# Fitting a minibinder to an acyl-CoA thioesterase

The surface in question combines the side of a helix, several strand segments and the loops around them, with nonpolar side chains lying among charged ones. It belongs to an acyl-CoA thioesterase from Gemmatimonadota, possibly a single domain of that protein. Every structure here, like every gain, loss or tie, is a computational estimate rather than a measurement.

Target: MMPHQVNNLGHVFGGVLLSMVDRAAAVAAMRHSGRPSVTVSIDRVDFKEPIQAGELVTCTAQVNFVGRTSMEVGVRVEAENLLSGVKRHTNNCLLTFVAIDNEHRPCPVPRLDTSDADDERRFHEGQRRREVREQLDRELEEAR

Starting minibinder, 79 residues: MKLLDELILEIEGTEIRAYRFDDDGIAFLMLEVPIGNNIVPMFIQFADPEDDEDGNFFSDEIVEKIAKKFLEEVRKRNQ

Predicted structure:
Amino acid sequence: MMPHQVNNLGHVFGGVLLSMVDRAAAVAAMRHSGRPSVTVSIDRVDFKEPIQAGELVTCTAQVNFVGRTSMEVGVRVEAENLLSGVKRHTNNCLLTFVAIDNEHRPCPVPRLDTSDADDERRFHEGQRRREVREQLDRELEEAR
Amino acid sequence: MKLLDELILEIEGTEIRAYRFDDDGIAFLMLEVPIGNNIVPMFIQFADPEDDEDGNFFSDEIVEKIAKKFLEEVRKRNQ
């Protein structure tokens, strides 16, 4: 019987990888908003190389910028082979979450950081990171 | 999702908080590392939950080892 999370070749199914990424991002979004959140989009999902059974998956999630009810969360994904100890950067993902209230309606989220000096810069950097991510979708060989 | 435990680690003068979670039977670890004025969260789990045979992957020793690797990686994250 096949494990629920791997196929016959020992590769983790793409849907399983997306759920790991979504889980990490959802925690980051919830910690920022103090509210439950729903995933509304996943951008730049680019798992070109399979992650396999016997590997440890590390997802580093950070809220990049926010709108009124939405949050963009960046997730860096790495895989470590437990037998060899070799670690590799597999991809970055970008997810959008919307905070919801008790009636499951979108609700406002706190701003990122209370520093007025950096508010505009941070939003522009998040927006620019999204633009650069689209460009980098075509070339992803710098991970070591 | 259920918080199981919290650890506070001190590694090379840096305080790192570690949290063990269970989400529908899947255990994972979250580390919070202070970098300047920011906290950087890192989430770690097995690619295949069956590789955590004893449910002991997140022993204090393993958590400390992972925290050290994360701190080193964050410190190197500059061009």
């Amino acid at each position: 019987m096949m494990p629920h999370q791997v196929n016959n070749l020992g590769h983790v199914f793409g849907g399983v990888l997306l759920s790991m990424v979504d889980r990490a991002a959802a925690v980051a979004a919830m910690r920022h908003s103090g509210r439950p959140s729903v995933t509304v989009s996943i951008d730049r999902v680019d798992f070109k190389e399979p992650i396999q059974a016997g590997e440890l998956v590390t997802c580093t999630a950070q809220v990049n910028f926010v709108g009124r009810t939405s949050m963009e969360v960046g997730v860096r994904v790495e895989a470590e082979n437990l037998l060899s100890g070799v670690k590799r950067h597999t991809n970055n993902c970008l997810l959008t979450f919307v905070a919801i209230d008790n009636e499951h309606r979108p609700c406002p989220v706190p701003r990122l950081d209370t520093s007025d000096a950096d508010d505009e810069r941070r939003f522009h950097e998040g927006q620019r990171r999204r633009e650069v991510r689209e460009q980098l979708d075509r070339e992803l060989e710098e991970a070591r | 999702m259920k918080l199981l435990d919290e650890l506070i680690l001190e590694i090379e003068g840096t305080e790192i908080r570690a949290y063990r979670f269970d989400d529908d039977g899947i255990a994972f670890l979250m580390l919070e590392v202070p970098i300047g004025n920011n906290i950087v969260p890192m989430f770690i789990q097995f690619a295949d939950p069956e590789d955590d045979e004893d449910g002991n992957f997140f022993s204090d020793e393993i958590v400390e080892k992972i925290a050290k690797k994360f701190l080193e990686e964050v410190r190197k994250r500059n061009q």

Each step mutates the binder and compares the result with the baseline, the best design so far. The first baseline is the starting design, which the prediction cannot place on the target with confidence.

## Step 1

Q: Phe43 in the binder's fourth strand and Asp51 in a loop have no reliable target contacts. What does Phe43→Arg/Asp51→Leu do?

A: The predicted effect is negative, so the baseline stays. Neither new residue finds a dependable partner, and the loss cannot be assigned to either mutation alone.

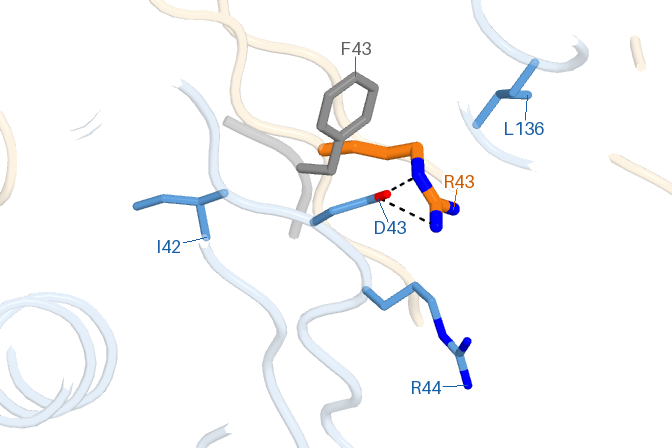
Phe43→Arg near the target's Ile42, Asp43 and Arg44, with the old binder overlaid on the new pose, the old side chain gray, the new one orange and target residues blue. The close-ups each come from a single predicted structure, whose polar contacts are dashed; the description keeps to bonds found in a majority of the models.

## Step 2

Q: The binder's Met30, in strand 3, has no established partner. How does Met30→Lys fare?

A: It comes out behind in the prediction and is dropped. Placement remains uncertain, though a charge may be a poor substitute for a nonpolar side chain here.

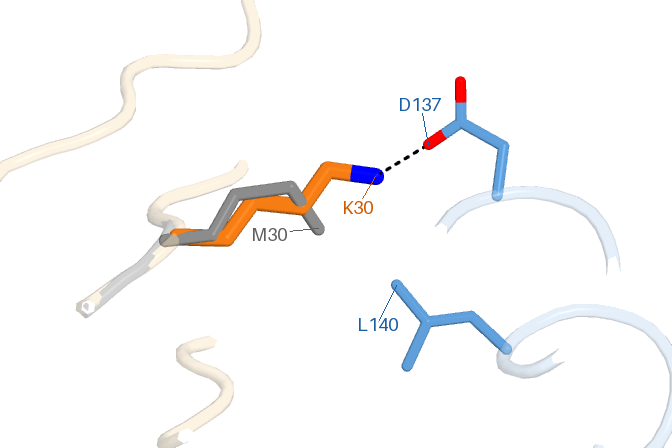
Met30→Lys near the target's Asp137 and Leu140, with the old binder overlaid.

## Step 3

Q: No contact can be assigned to Ile44 in the binder's strand 4. What follows from Ile44→Trp?

A: The mutant is predicted to bind more weakly and is set aside. Tryptophan adds considerable bulk, but without a trustworthy pose, the contacts cannot explain the loss.

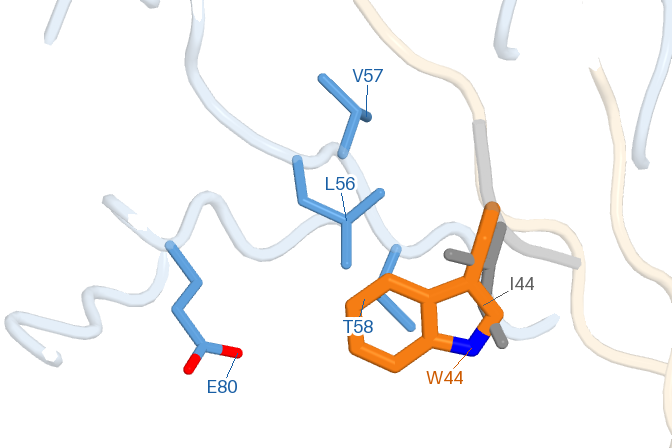
Ile44→Trp with the target's Leu56, Val57 and Thr58.

## Step 4

Q: Phe70 lies in the binder's helix, with no dependable target contact. Does Phe70→Leu change anything?

A: It is predicted to be tolerated, with no gain, so it is not kept. Leu70 grazes the target's Lys87, probably too lightly to matter.

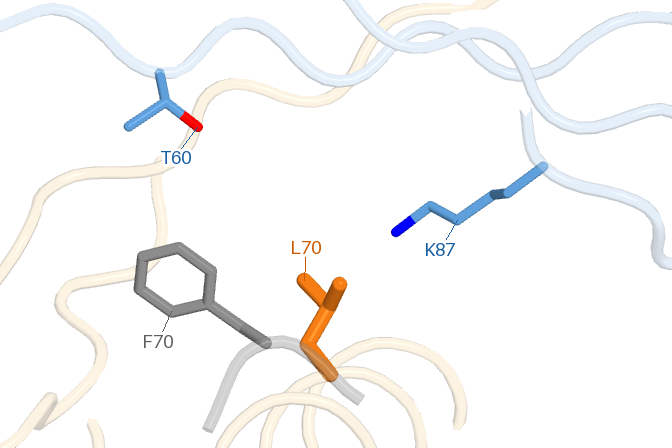
Phe70→Leu with the target's Thr60 and Lys87.

## Step 5

Q: Neither Pro41 nor Phe43 in the binder's strand 4 has a settled partner. What about Pro41→Lys/Phe43→Arg?

A: The pair is predicted to be damaging and is discarded. Docking stays unresolved. Arg43 has now appeared in both losing pairs, which casts suspicion on it without isolating its effect.

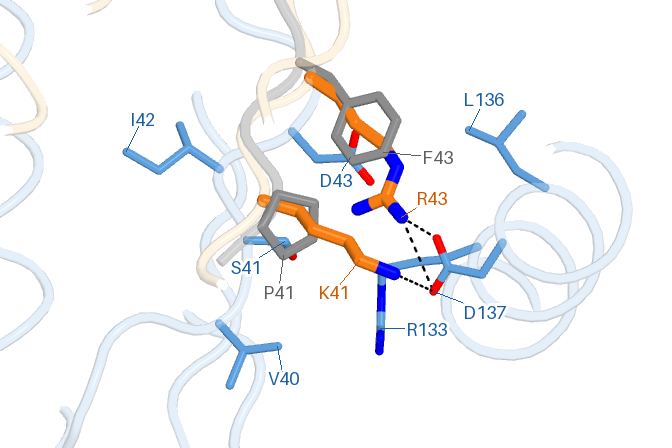
Pro41→Lys/Phe43→Arg near the target's Ser41, Asp43 and Asp137, with the old binder overlaid.

## Step 6

Q: The binder's loop residue Ala47 and helix residue Lys69 lack reliable contacts. How does Ala47→Lys/Lys69→Asn compare?

A: It is predicted to destabilize the complex, and the baseline stands. A positive charge effectively moves from helix to loop, but no credible contacts emerge to account for the result.

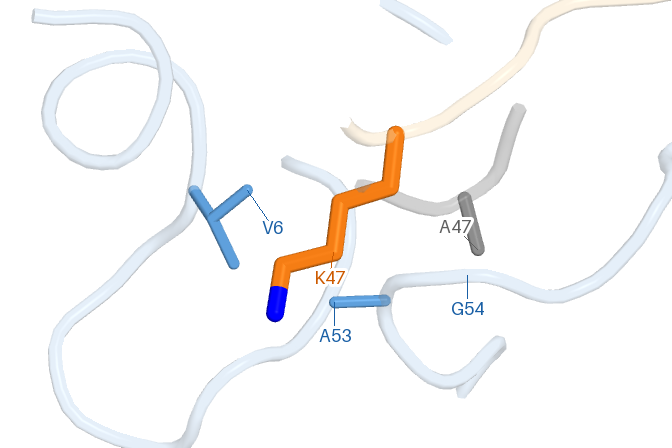
Ala47→Lys near the target's Val6, Ala53 and Gly54, with the old binder overlaid.

## Step 7

Q: The binder's Phe43 still has no defined partner. What happens with Phe43→His alone?

A: The prediction puts it behind, so phenylalanine stays. The pose is still uncertain, but alongside the arginine results, this suggests that position 43 prefers a nonpolar side chain.

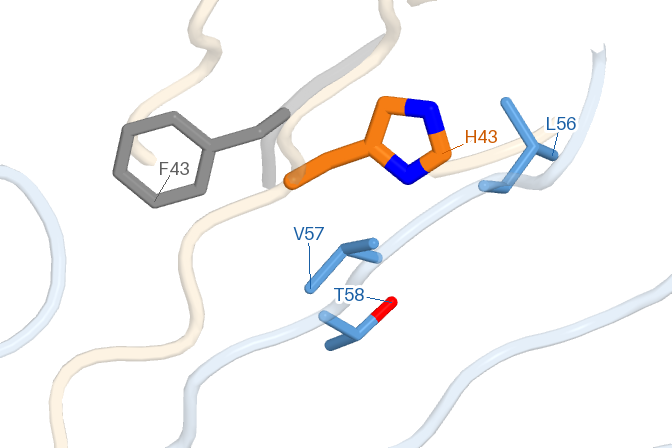
Phe43→His near the target's Leu56, Val57 and Thr58, with the old binder overlaid.

## Step 8

Q: Glu32, in the binder's strand 3, makes no contact we can trust. What is the effect of Glu32→Gly?

A: Weaker binding is predicted, and glutamate is retained. The contacts offer no explanation, although glycine removes a charge and generally makes strands less stable.

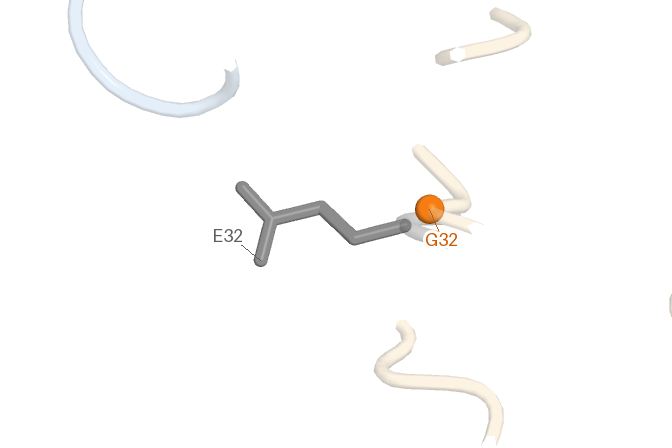
Glu32→Gly with the old binder overlaid and no target residue near enough to draw.

## Step 9

Q: The binder's helix residue Ile66 has no assured contact. Where does Ile66→Leu leave us?

A: It comes out about level in the prediction and is not adopted. Leu66 brushes the target's Leu56, and such a marginal touch presumably adds little.

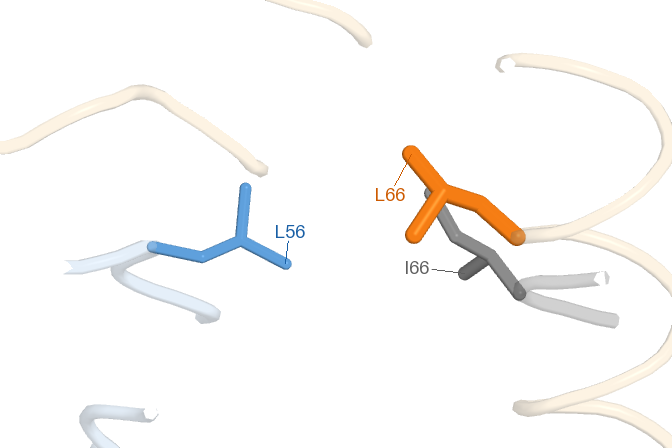
Ile66→Leu with the target's Leu56.

## Step 10

Q: Phe57 sits in a binder loop with no known target partner. What does Phe57→Gln bring?

A: The predicted effect is neutral, leaving the baseline in place. Gln57 has no clear partner either, and a tie between poorly placed designs says little about the ring's value.

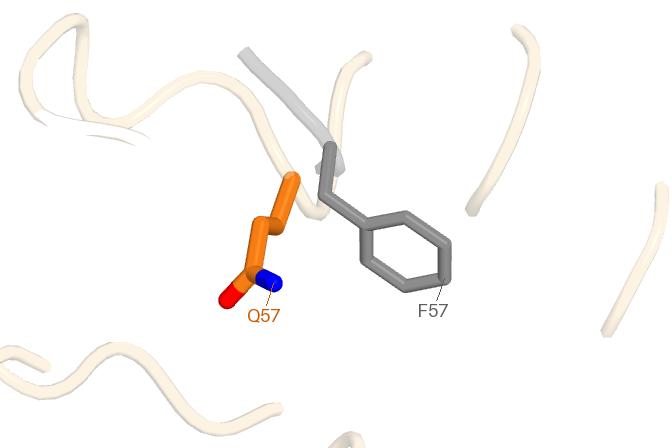
Phe57→Gln with the old binder overlaid and no target residue within drawing range.

## Step 11

Q: Ile26, in the binder's strand 3, has no firm contact. How is Ile26→Tyr received?

A: Predicted binding is essentially unchanged, and isoleucine remains. Tyrosine offers a ring and a hydroxyl, but neither finds a reliable use.

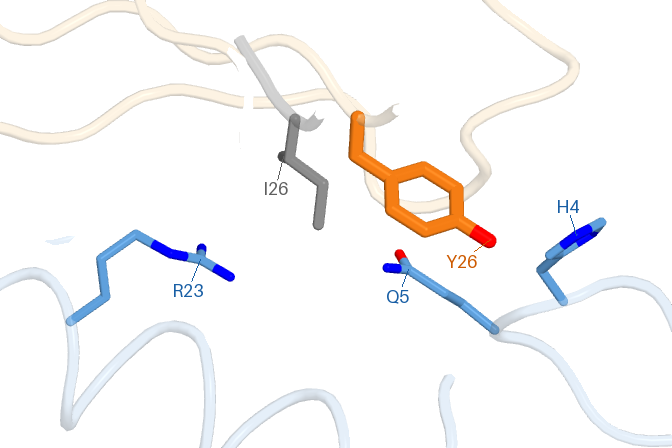
Ile26→Tyr with the target's His4, Gln5 and Arg23.

## Step 12

Q: Met42 and Phe46 share the binder's strand 4, both without settled contacts. What comes of Met42→Phe/Phe46→Asn?

A: The combination is predicted to be tolerated, but gains nothing and is left behind. Placement is still doubtful, and the mutations could be individually neutral or could cancel.

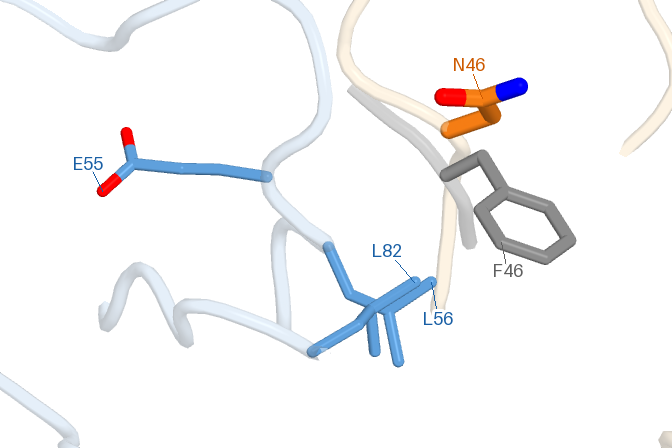
Phe46→Asn with the target's Glu55, Leu56 and Leu82.

## Step 13

Q: The binder's Gln45, in strand 4, and Asp51, in a loop, have no dependable partners. What about Gln45→Arg/Asp51→Lys?

A: The prediction is roughly a tie, so the baseline holds. The binder becomes more positive, yet no convincing salt bridge appears.

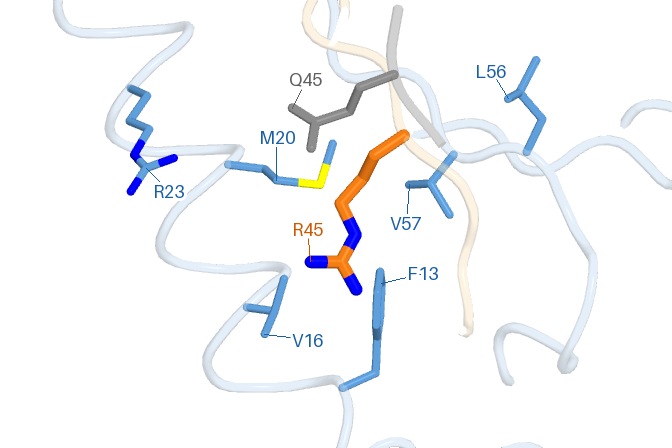
Gln45→Arg with the target's Met20, Arg23 and Val57.

## Step 14

Q: The binder's Met42, in strand 4, still has no assignable contact. What does Met42→Gln do?

A: It is predicted to bind more tightly and becomes the baseline. Gln42 rests against the target's Thr58 and hydrogen-bonds to Thr60.

Glutamine has a reach similar to methionine's but ends in an amide, which suits threonine hydroxyls. That directional bond may help fix the strand's position, something neither methionine nor the phenylalanine of step 12 could offer.

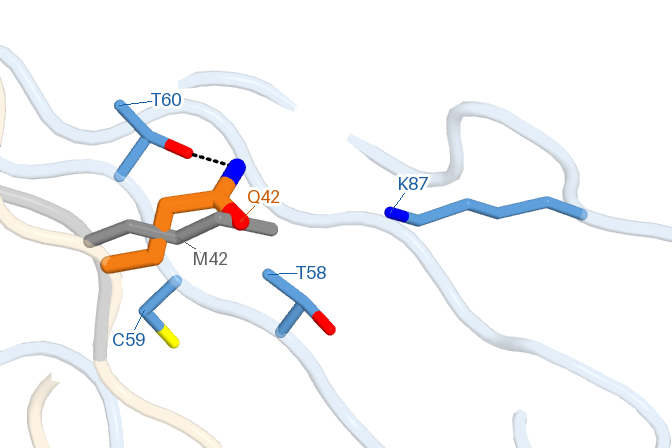
Met42→Gln with the target's Thr58, Cys59 and Thr60.

## Step 15

Q: With Gln42 in place, the binder's Pro41 lightly touches the target's Cys59, Thr60 and Ala61. How does Pro41→Ala fare?

A: It is predicted to destabilize the complex and is not carried forward. The binder can no longer be placed reliably. The lost contacts are faint, so perhaps proline's rigidity helps hold this baseline in position.

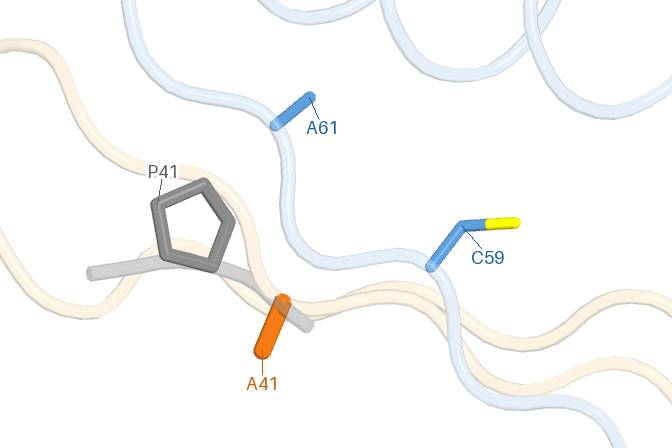
Pro41→Ala with the target's Cys59 and Ala61.

## Step 16

Q: The binder's Phe43 lies against the target's Ala24, Val27, Cys59 and Ala61, and shares a backbone hydrogen bond with Cys59. The binder's Phe46 leans on the target's Leu56. What follows from Phe43→Ile/Phe46→Leu?

A: The pair is predicted to be advantageous and gives the new baseline. Ile43 keeps the backbone bond and the packing against Ala24 and Val27, while Leu46 still meets Leu56. The binder's Met30 now reaches the target's Val27, and Pro41 settles against the target's Ala28 and forms a backbone hydrogen bond with Ala61.

Smaller side chains that remain nonpolar may let the strand seat more closely. That fits the losses with arginine and histidine at position 43, but neither mutation can claim the gain alone.

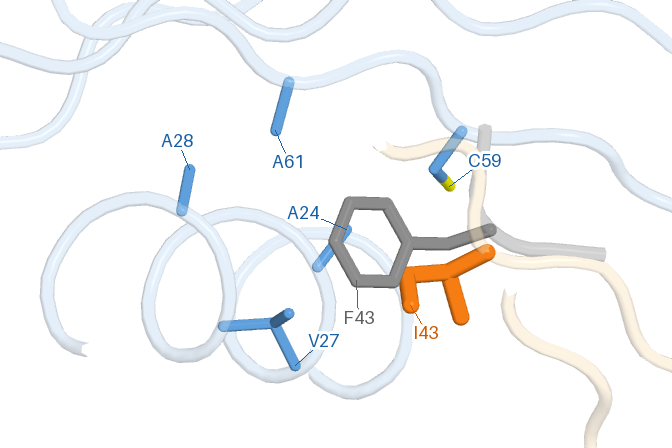
Phe43→Ile with the target's Ala24, Val27, Cys59 and Ala61.

## Step 17

Q: The binder's Pro41 now rests on the target's Ala28, with its backbone bonded to Ala61. What does Pro41→Ala do on this baseline?

A: It comes out far ahead in the prediction and is kept. Ala41 retains the backbone bond and nestles against the target's Val27. The binder's Tyr19 gains a hydrogen bond to the target's Arg31, and its Asn37 bonds to the backbone of the target's Arg111 and Asp113.

The binder's helix gives up contacts: Ile66 leaves the target's Leu56, and Lys69 loses its bond to the backbone of the target's Gly85. Binder Arg77 also moves away from target Arg76, which may ease repulsion.

Unlike proline, alanine has a backbone NH and readily adopts strand geometry. Since the same mutation loses in step 15, that freedom seems to help only once Ile43 and Leu46 are present and the strand is better seated.

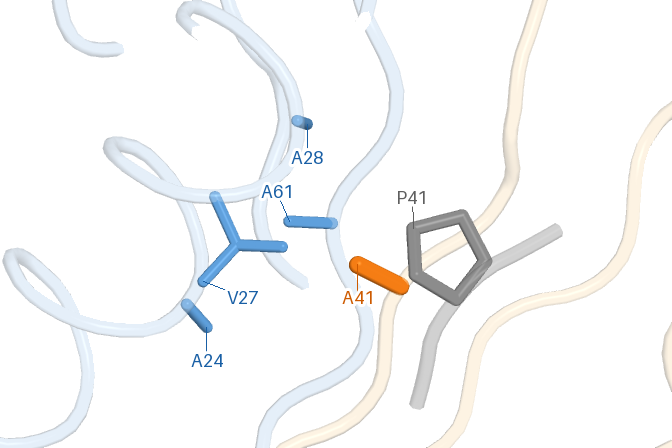
Pro41→Ala with the target's Ala24, Val27, Ala28 and Ala61.

## The resulting design

The best design carries Pro41→Ala/Met42→Gln/Phe43→Ile/Phe46→Leu. It comes out far ahead of the start in the prediction, with a confidently modelled interface.

Final sequence: MKLLDELILEIEGTEIRAYRFDDDGIAFLMLEVPIGNNIVAQIIQLADPEDDEDGNFFSDEIVEKIAKKFLEEVRKRNQ

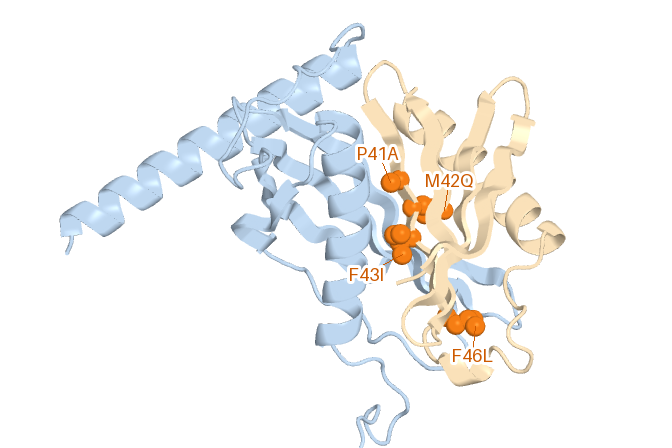
The final complex, with the target pale blue, the binder pale orange and the mutated side chains as orange spheres.

## What this target wants from a binder

The predictions favor strand pairing: the backbone at binder positions 41, 43, 45 and 47 hydrogen-bonds to the target's Ala61, Cys59, Val57 and Glu55, respectively.

On one face of that strand, they favor compact nonpolar side chains. The binder's Ile39, Ala41 and Ile43, helped by Phe28 and Met30, cover the target helix from Arg23 to Arg31. On the other face, position 42 suits an amide that can bond to the target's Thr60, while the binder's Ile44, Leu46, Phe57 and Phe58 gather around the target's Leu56.

Polar contacts complete the modelled interface. The binder's Asp23, Glu32 and Glu73 form salt bridges with the target's Arg23, Arg31 and Lys87, respectively, and its Tyr19 and Asn37 add hydrogen bonds.

The predictions disfavor lysine at binder position 30, glycine at 32, tryptophan at 44, and histidine or probably arginine at 43, although all were tried before the binder had a settled pose. At position 41, they favor alanine over proline only after the neighboring strand positions have changed, so a mutation that loses on one baseline can deserve another try on the next.